The target is an SCP-2 sterol transfer family protein from Marinospirillum, possibly just one domain of it: MLKLRFLLWMLGRLLKGAWRKDEAFRQKLEQQPLRFVIKTSDQRLGRSYSLQPNGIQSTSGDLDQADMKLVFNTPTEAWQTLTSKDKNAFMRAIQEGAVKVEGDYKQLFHLQGLMKHLKV

Our binder is a nanobody, and it starts out as: EVQLVESGGGLVQPGGSLRLSCAASGVTSSTGYMGWFRQAPGKGREFVATHGRSGSESRTNYADSVKGRFTISRDNAGNSVYLQMNSLRAEDTAVYYCLFNEPDDSSPFGTDTYWGQGTQVTVSS

Structure prediction before any mutation:
């Protein structure tokens, strides 16, 4: 649980870094802003992200104004999916039901494109 | 450049069948995910079916609302995907979009996603 909480906080920092350093990232947000949540189904852990052309905000918890939410069955499955080196890990998690998408699936794929800009 | 072209939509009566096709050009890998999503008026784009390949293994998944009625398949080269739609209902009326999702080696979460232009399916008596 603590590892996942740190990972979700680090994601917010990586998004802020991309926004500051990567013009293509900012241009994608100009075309389509994104608000999303990552959480566990037991609601013990979650984080909200607002990706706007003018900046990135990240807040612990599940804020209601998200365009889409990623709901992992367990913290372990979330950790394994989000830290996997397998390039198919996330789509496999969706296909196997380890994560459920609430909201518009178009927004999920928008997020995946934005994630290409993160340097790790 | 990846391009996706859907075909096979049309007007059909309840209980009828349609087969959608999607041809991808410019793809660099047969191991990406392909699938079908749909959007009814006033709604967000929703999942219908996916076909994923990893090496020699393939996996399919369906939305609960279409299980048992729709079948996704993919040609041997992996460049085309098909959706056989049987026992069609009025609630299946939507624009159907083909998707190709190509994983990025540098990130487990980042992918390139490509959409087709959409093909209209209308189920009406």
């Amino acid at each position: 649980m603590l590892k996942l909480r740190f990972l979700l906080w680090m994601l917010g920092r990586l998004l802020k870094g991309a926004w500051r350093k990567d013009e293509a990232f900012r241009q994608k947000l100009e075309q389509q802003p994104l608000r999303f949540v990552i959480k566990t189904s037991d609601q013990r852990l979650g984080r909200s992200y607002s990706l706007q052309p003018n900046g990135i905000q990240s807040t612990s918890g599940d804020l209601d104004q998200a365009d889409m939410k990623l709901v992992f069955n367990t913290p372990t499955e979330a950790w394994q999916t989000l830290t996997s080196k397998d390039k198919n890990a996330f789509m496999r998690a969706i296909q196997e039901g380890a994560v459920k998408v609430e909201g518009d699936y178009k927004q999920l794929f928008h997020l995946q494109g934005l994630m290409k800009h993160l340097k790790v | 450049e990846v391009q996706l072209v859907e075909s096979g939509g049309g007007l059909v009566q309840p209980g009828g069948s349609l087969r959608l096709s999607c041809a991808a050009s410019g793809v660099t890998s047969s191991t990406g995910y392909m699938g079908w999503f749909r959007q009814a008026p006033g709604k967000g784009r929703e999942f219908v079916a996916t076909h994923g390949r990893s090496g020699s293994e393939s996996r399919t998944n369906y939305a609960d609302s279409v299980k048992g009625r729709f079948t996704i398949s993919r040609d041997n080269a992996g460049n085309s995907v098909y959706l056989q739609m049987n026992s069609l209902r009025a609630e299946d009326t939507a624009v159907y979009y083909c998707l190709f999702n190509e994983p990025d080696d540098s990130s487990p979460f980042g992918t390139d996603t490509y959409w087709g232009q959409g093909t209209q399916v209308t189920v009406s008596s």

The site is mostly helical, drawing on target residues Leu7 to Leu14, Leu82 to Glu96 and Tyr105 to Leu118, plus nearby loops and a strand. Numbering is sequential along each chain and follows no antibody scheme. Every structure and binding outcome here is computed, with nothing measured in the lab. We compare each variant with the parent sequence, meaning the best design so far.

We begin with G52L in CDR2 and P108W in CDR3, which together improve predicted affinity. The starting nanobody has no reliable placement on the target, but this variant does. Its Leu52 rests against target Asn88, Arg92 and Gln95, while its Trp108 meets target Leu7, Leu11, Leu14 and Met115. That greasy cluster suits a large aromatic ring, although we cannot divide the credit. Both substitutions enter the parent sequence.

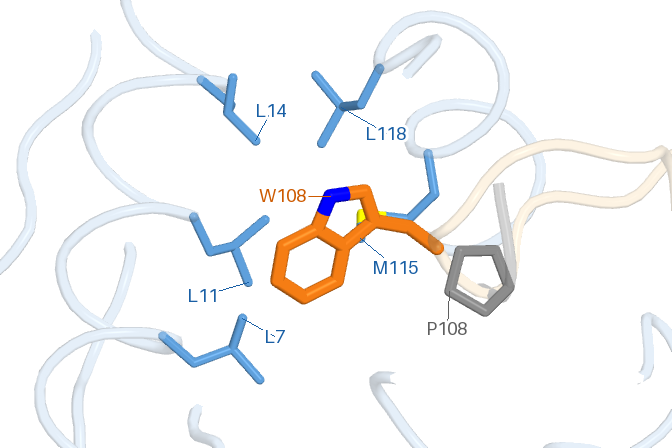
P108W beside target Leu7, Leu11, Leu14, Met115 and Leu118, with the old side chain overlaid in gray, the new one in orange and target residues in blue. These views use one predicted model apiece and draw its polar contacts as dashes; a bond that most other predictions lack is treated as absent in the text.

The variant with L52T in CDR2 and T111I in CDR3 is predicted to bind far less strongly. It no longer docks convincingly. Threonine offers less surface than Leu52 did to target Asn88, Arg92 and Gln95, and isoleucine removes the hydroxyl from a residue that hydrogen-bonds to target Gln112. Either could be responsible, and we keep neither.

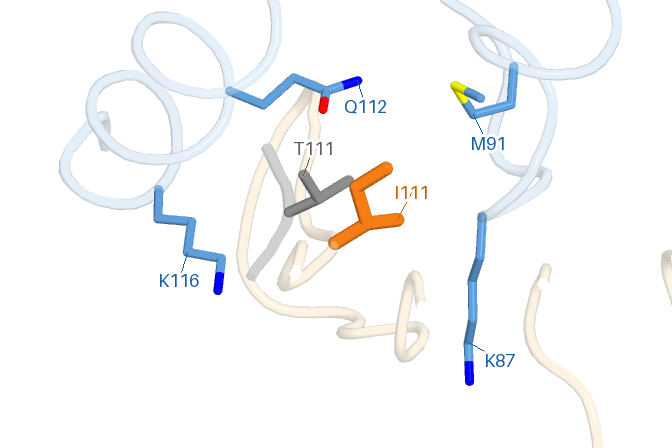
T111I with target Lys87, Met91, Gln112 and Lys116.

With P103S in CDR3, the binder is expected to bind far less tightly. In the parent sequence, Pro103 lies against target Lys87; with serine, the whole docking becomes uncertain. Proline restricts the backbone, so it may be holding CDR3 in shape as well as supplying a contact. The proline stays.

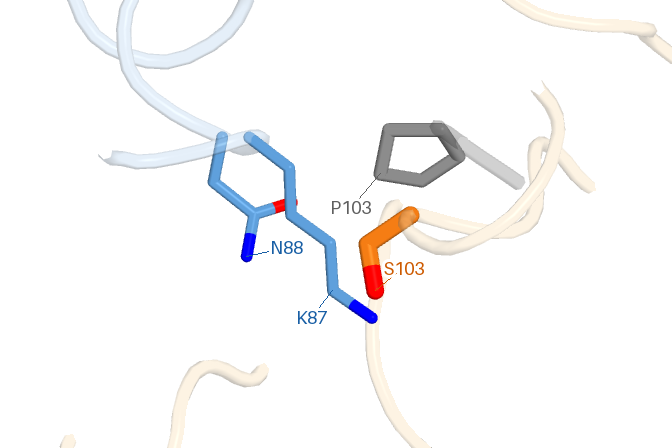
P103S overlaid near target Lys87 and Asn88.

Y33N in CDR1 and N101P in CDR3 give a much worse binder, by prediction. No dependable complex emerges. Asparagine gives up the ring that Tyr33 sets against target Met91 and Gln95, while proline lacks the amide side chain of Asn101, which hydrogen-bonds to target Gln112. Both losses could matter, and the pair is dropped.

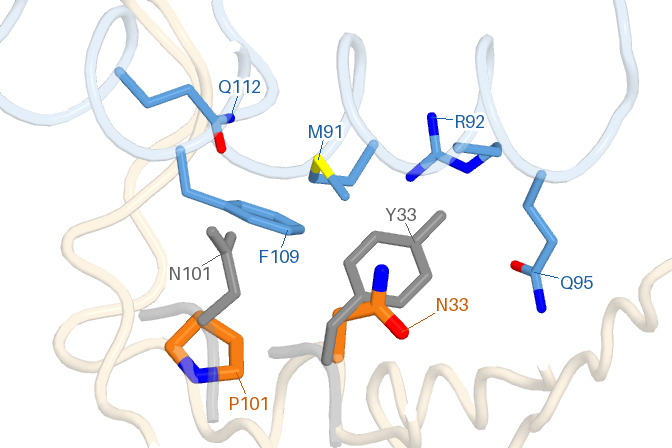
Y33N and N101P overlaid near target Met91, Arg92, Gln95, Phe109 and Gln112.

T111S on its own greatly improves predicted affinity. Serine keeps everything threonine does with target Gln112: the backbone-to-backbone hydrogen bond, a second hydrogen bond and the packing. Elsewhere, binder Trp108 gains target Leu118, while binder Leu52 and Asn61 lose target Asn88 and Gln95, respectively. The contacts hardly explain so large a gain, but shedding a methyl group may let CDR3 settle more comfortably. Ser111 joins the parent sequence.

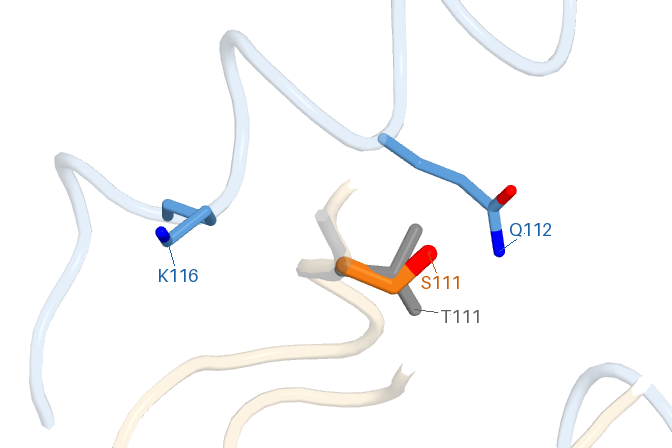
T111S with target Gln112 and Lys116.

The variant with T50M in CDR2 and T113S in CDR3 is predicted to bind about as strongly. Methionine trades a hydrogen bond to target Gln95 for packing against target Met91, and serine touches target Phe109 just as threonine does. Binder Tyr33 gains a hydrogen bond to the backbone of target Arg92, but binder Leu52 loses contacts and binder Arg59 nears the like charge of that same arginine. These effects may cancel, and the parent sequence stands.

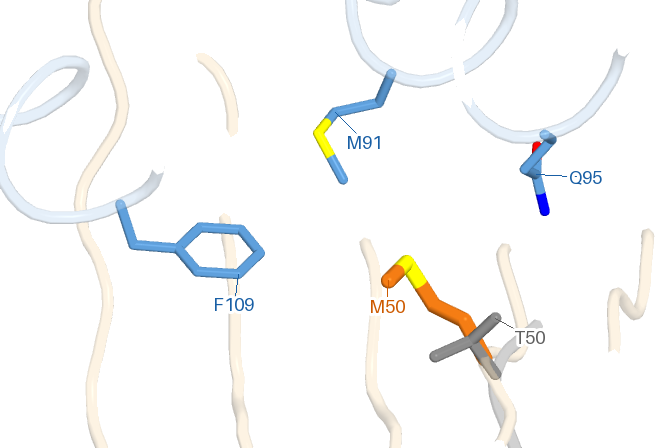
T50M with target Met91, Gln95 and Phe109.

With Y33F, L52P and S111V, the binder is expected to bind far less tightly. We lose any trustworthy placement. Proline could distort CDR2 where Leu52 meets target Met91, Arg92 and Gln95. Valine puts a branched, nonpolar group beside target Gln112, and phenylalanine removes the hydroxyl from the ring touching target Met91. We cannot single out a cause, and the set is discarded.

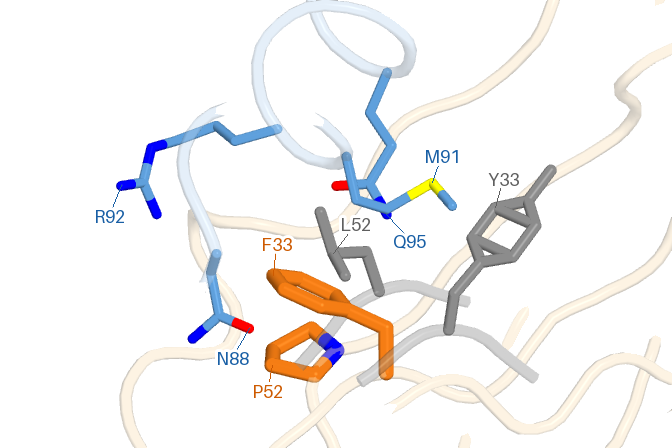
Y33F and L52P with target Asn88, Met91, Arg92 and Gln95.

S107Q in CDR3 brings essentially no change in predicted binding. Serine touches target Lys116, whereas the longer glutamine touches Val120, the target's last residue. This looks like an even exchange at the edge of the site, so we stay with serine.

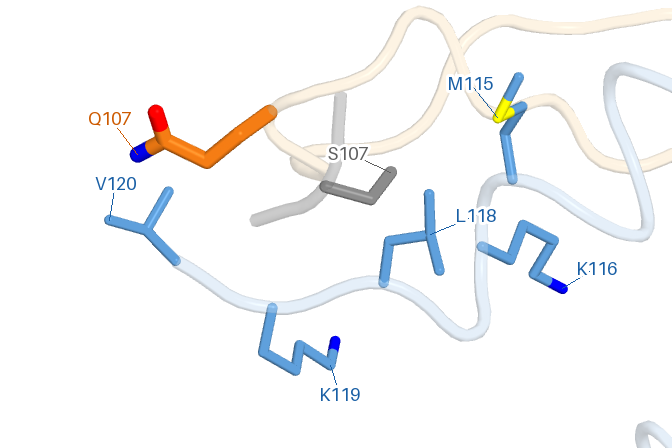
S107Q with target Met115, Lys116, Leu118, Lys119 and Val120.

G32N in CDR1 weakens predicted affinity. Glycine only grazes target Asn88, and asparagine finds no lasting partner. A few contacts appear elsewhere, but binder Leu52 loses target Met91 and Gln95, and binder Trp108 loses target Leu118. The cost therefore seems indirect, perhaps a small shift in how this parent sequence sits. We leave it unchanged.

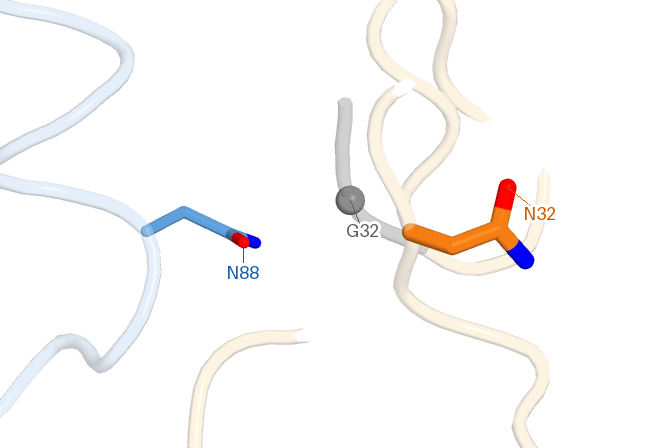
G32N beside target Asn88.

The variant with R59T in CDR2 and L99W in CDR3 is predicted to bind less strongly. Arg59 reaches target Glu96, while the shorter threonine makes no consistent contact. Tryptophan keeps leucine's contact with target Phe109 and adds target Met91, but binder Leu52 loses Met91 and Gln95, and binder Phe109 loses target Leu111. Even with new hydrogen bonds from binder Tyr33, the added bulk evidently does not make up for these losses, and we pass on both.

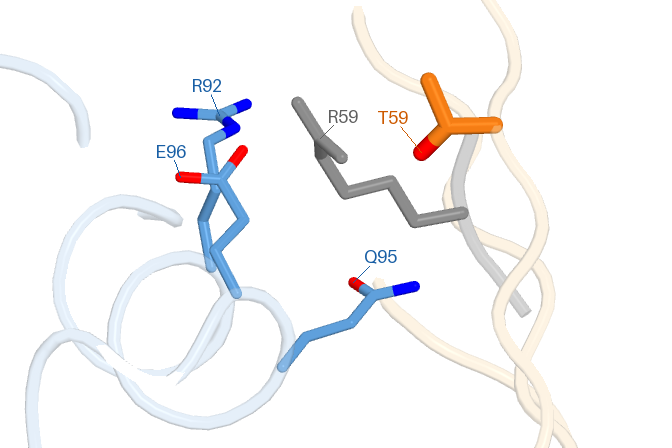
R59T with target Arg92, Gln95 and Glu96.

With L52F, S107T and G110W, the binder is expected to bind far less tightly. Its position on the target becomes unclear. Gly110 in CDR3 skims target Gln112, Met115 and Lys116, so there may be no room for tryptophan. But the larger ring at 52 and the new branch at 107 also alter residues touching the target, so this remains a guess. None is kept.

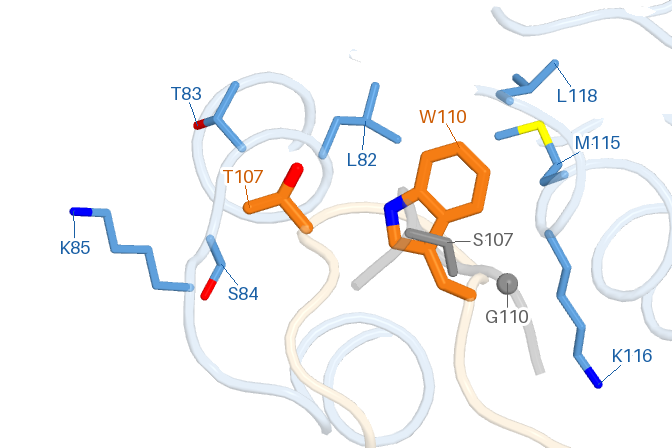
G110W and S107T with target Leu82, Lys85, Met115, Lys116 and Leu118.

T31N and Y33F in CDR1, with L99T in CDR3, give a better binder, by prediction. Where Tyr33 touches only target Met91, Phe33 also meets Ile94, Tyr105, Leu108 and Phe109, a largely nonpolar pocket that suits a ring without a hydroxyl. Thr99 eases away from target Phe109, perhaps making room, and Asn31 brushes target Asn88 as threonine did. Binder Asp104 also gains a salt bridge to target Lys116. Y33F appeared earlier in a much poorer combination, so its company matters. All three go forward.

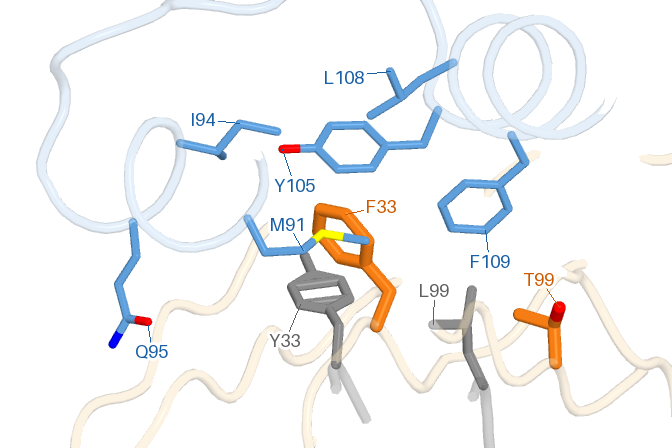
Y33F and L99T with target Met91, Ile94, Gln95, Tyr105, Leu108 and Phe109.

L52F with S54L, both in CDR2, weakens predicted affinity. Phenylalanine keeps target Met91 and Gln95 but loses leucine's contact with Ile94, which binder Phe33 loses too. Leu54 gains packing against target Asn88 and Arg92, yet binder Glu57 and Ser111 each give up a hydrogen bond. The extra bulk may be levering the binder out of place, so the parent sequence remains.

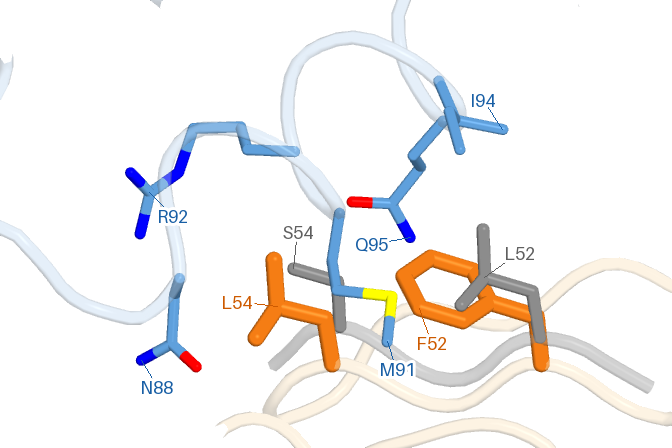
L52F and S54L with target Asn88, Met91, Arg92, Ile94 and Gln95.

The variant with L52A, S107I and W108D is predicted to bind far less strongly. It finds no credible binding position. Aspartate puts a charge where Trp108 lies among target Leu7, Leu11, Leu14, Leu82, Met115 and Leu118, which makes it the natural suspect. However, alanine also strips most of the Leu52 side chain, and isoleucine adds bulk near target Leu82 and Val120. We set all three aside.

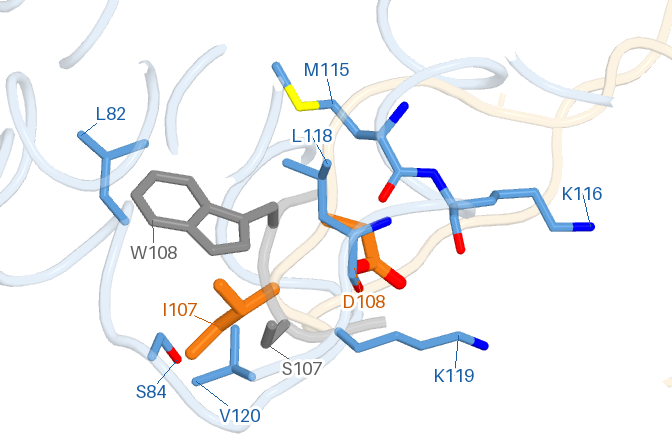
W108D and S107I overlaid near target Leu82, Met115, Lys116, Leu118 and Val120.

With G32N and S107Q together, the binder is expected to bind more tightly. Neither new side chain does much directly: Asn32 grazes target Met91, as glycine did, and Gln107 grazes target Met115 instead of Leu82 and Val120. Elsewhere, binder Asn31 gains a hydrogen bond to target Asn88 and binder Arg45 a backbone one to target Lys106, while two others disappear. On an earlier parent sequence, G32N alone was predicted to hurt and S107Q alone to be neutral, so the gain seems to depend on the pairing or the background. We keep both.

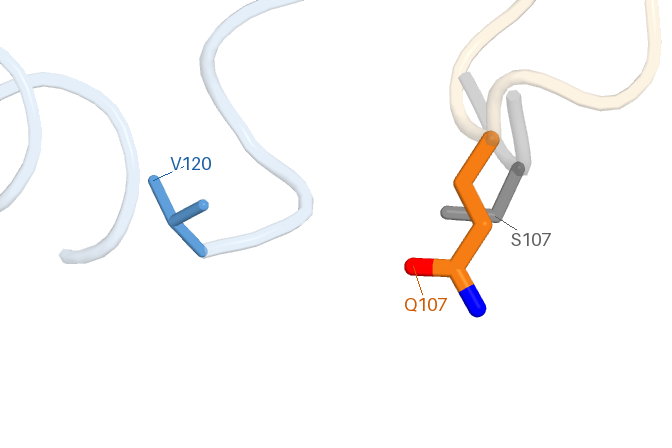
S107Q near target Val120.

F109W and D112T, both in CDR3, give a much worse binder, by prediction. Binder Phe109 nestles among target Leu70, Leu82, Phe90, Leu111 and Met115; tryptophan reaches Ile38 but loses Leu70 and Leu111, suggesting a poorer fit. Threonine reduces the salt bridge between Asp112 and target Lys116 to a hydrogen bond, and binder Asp104 loses its bridge to that lysine as well. Shape and charge may both contribute, and neither substitution stays.

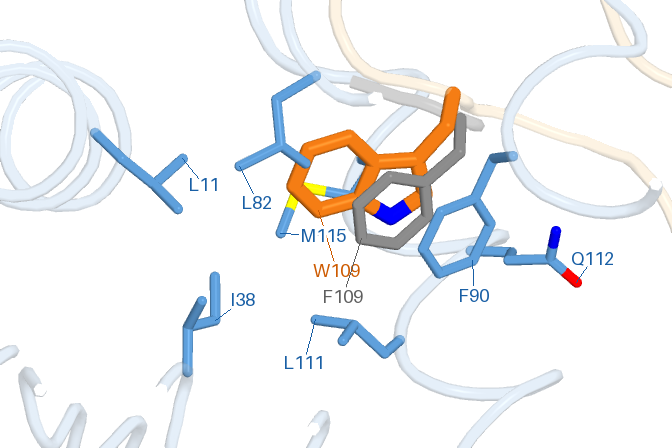
F109W with target Leu11, Ile38, Leu82, Phe90, Leu111 and Met115.

F33N, S58R and P103Q together sharply weaken predicted affinity. The complex is no longer well defined. Asparagine is small and polar for the pocket Phe33 fills, and glutamine replaces the rigid proline against target Lys87 and Met91. Arginine adds bulk and charge to CDR2, where serine only skims target Gln95. The losses at 33 and 103 echo earlier variants, though nothing separates them here, and the parent sequence holds.

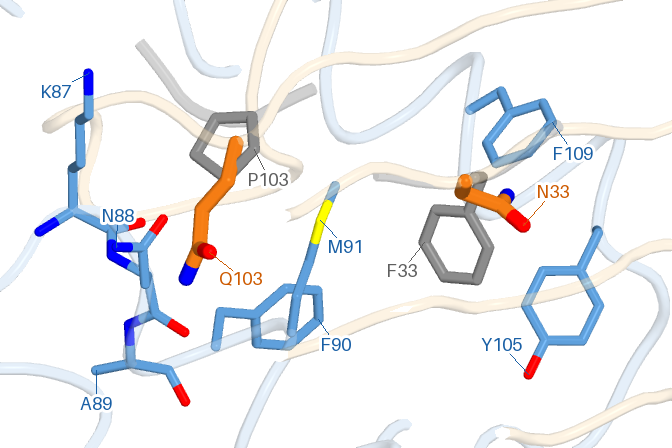
F33N and P103Q overlaid near target Lys87, Asn88, Met91, Tyr105 and Phe109.

Our best design therefore carries T31N, G32N, Y33F, G52L, L99T, S107Q, P108W and T111S. It has a confidently modelled interface and is predicted to bind far better than the start: EVQLVESGGGLVQPGGSLRLSCAASGVTSSNNFMGWFRQAPGKGREFVATHLRSGSESRTNYADSVKGRFTISRDNAGNSVYLQMNSLRAEDTAVYYCTFNEPDDSQWFGSDTYWGQGTQVTVSS

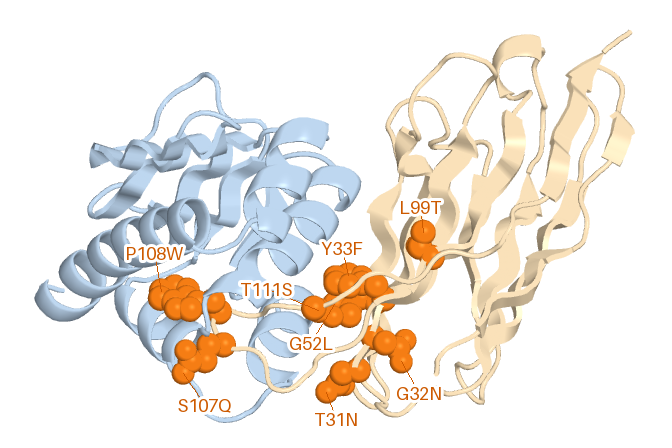
The final complex, with the target pale blue, the binder pale orange and side chains that differ from the start as orange spheres.

So what does this target want? The predictions favor three aromatic anchors on the binder: Trp108 among the leucines around target Met115, Phe109 in the neighboring pocket by target Leu70 and Phe90, and Phe33 between target Met91, Tyr105 and Phe109. They also favor a mid-sized leucine at 52, against target Met91, Ile94 and Gln95, and a proline at 103.

Around that core, they favor polar partners: a small, unbranched Ser111 and Asn101 for target Gln112, the acids Asp104 and Asp112 for target Lys116, Asn31 for target Asn88, and Arg59 reaching the backbone of target Ile94 and Gln95.

They argue against losing Pro103 and, less directly because those substitutions came in groups, against polar replacements at 33 or 108, extra bulk at 52, 109 or 110, nonpolar branches at 111, and removing the charge at 112. Positions 32 and 107 are best judged in the context of the whole sequence.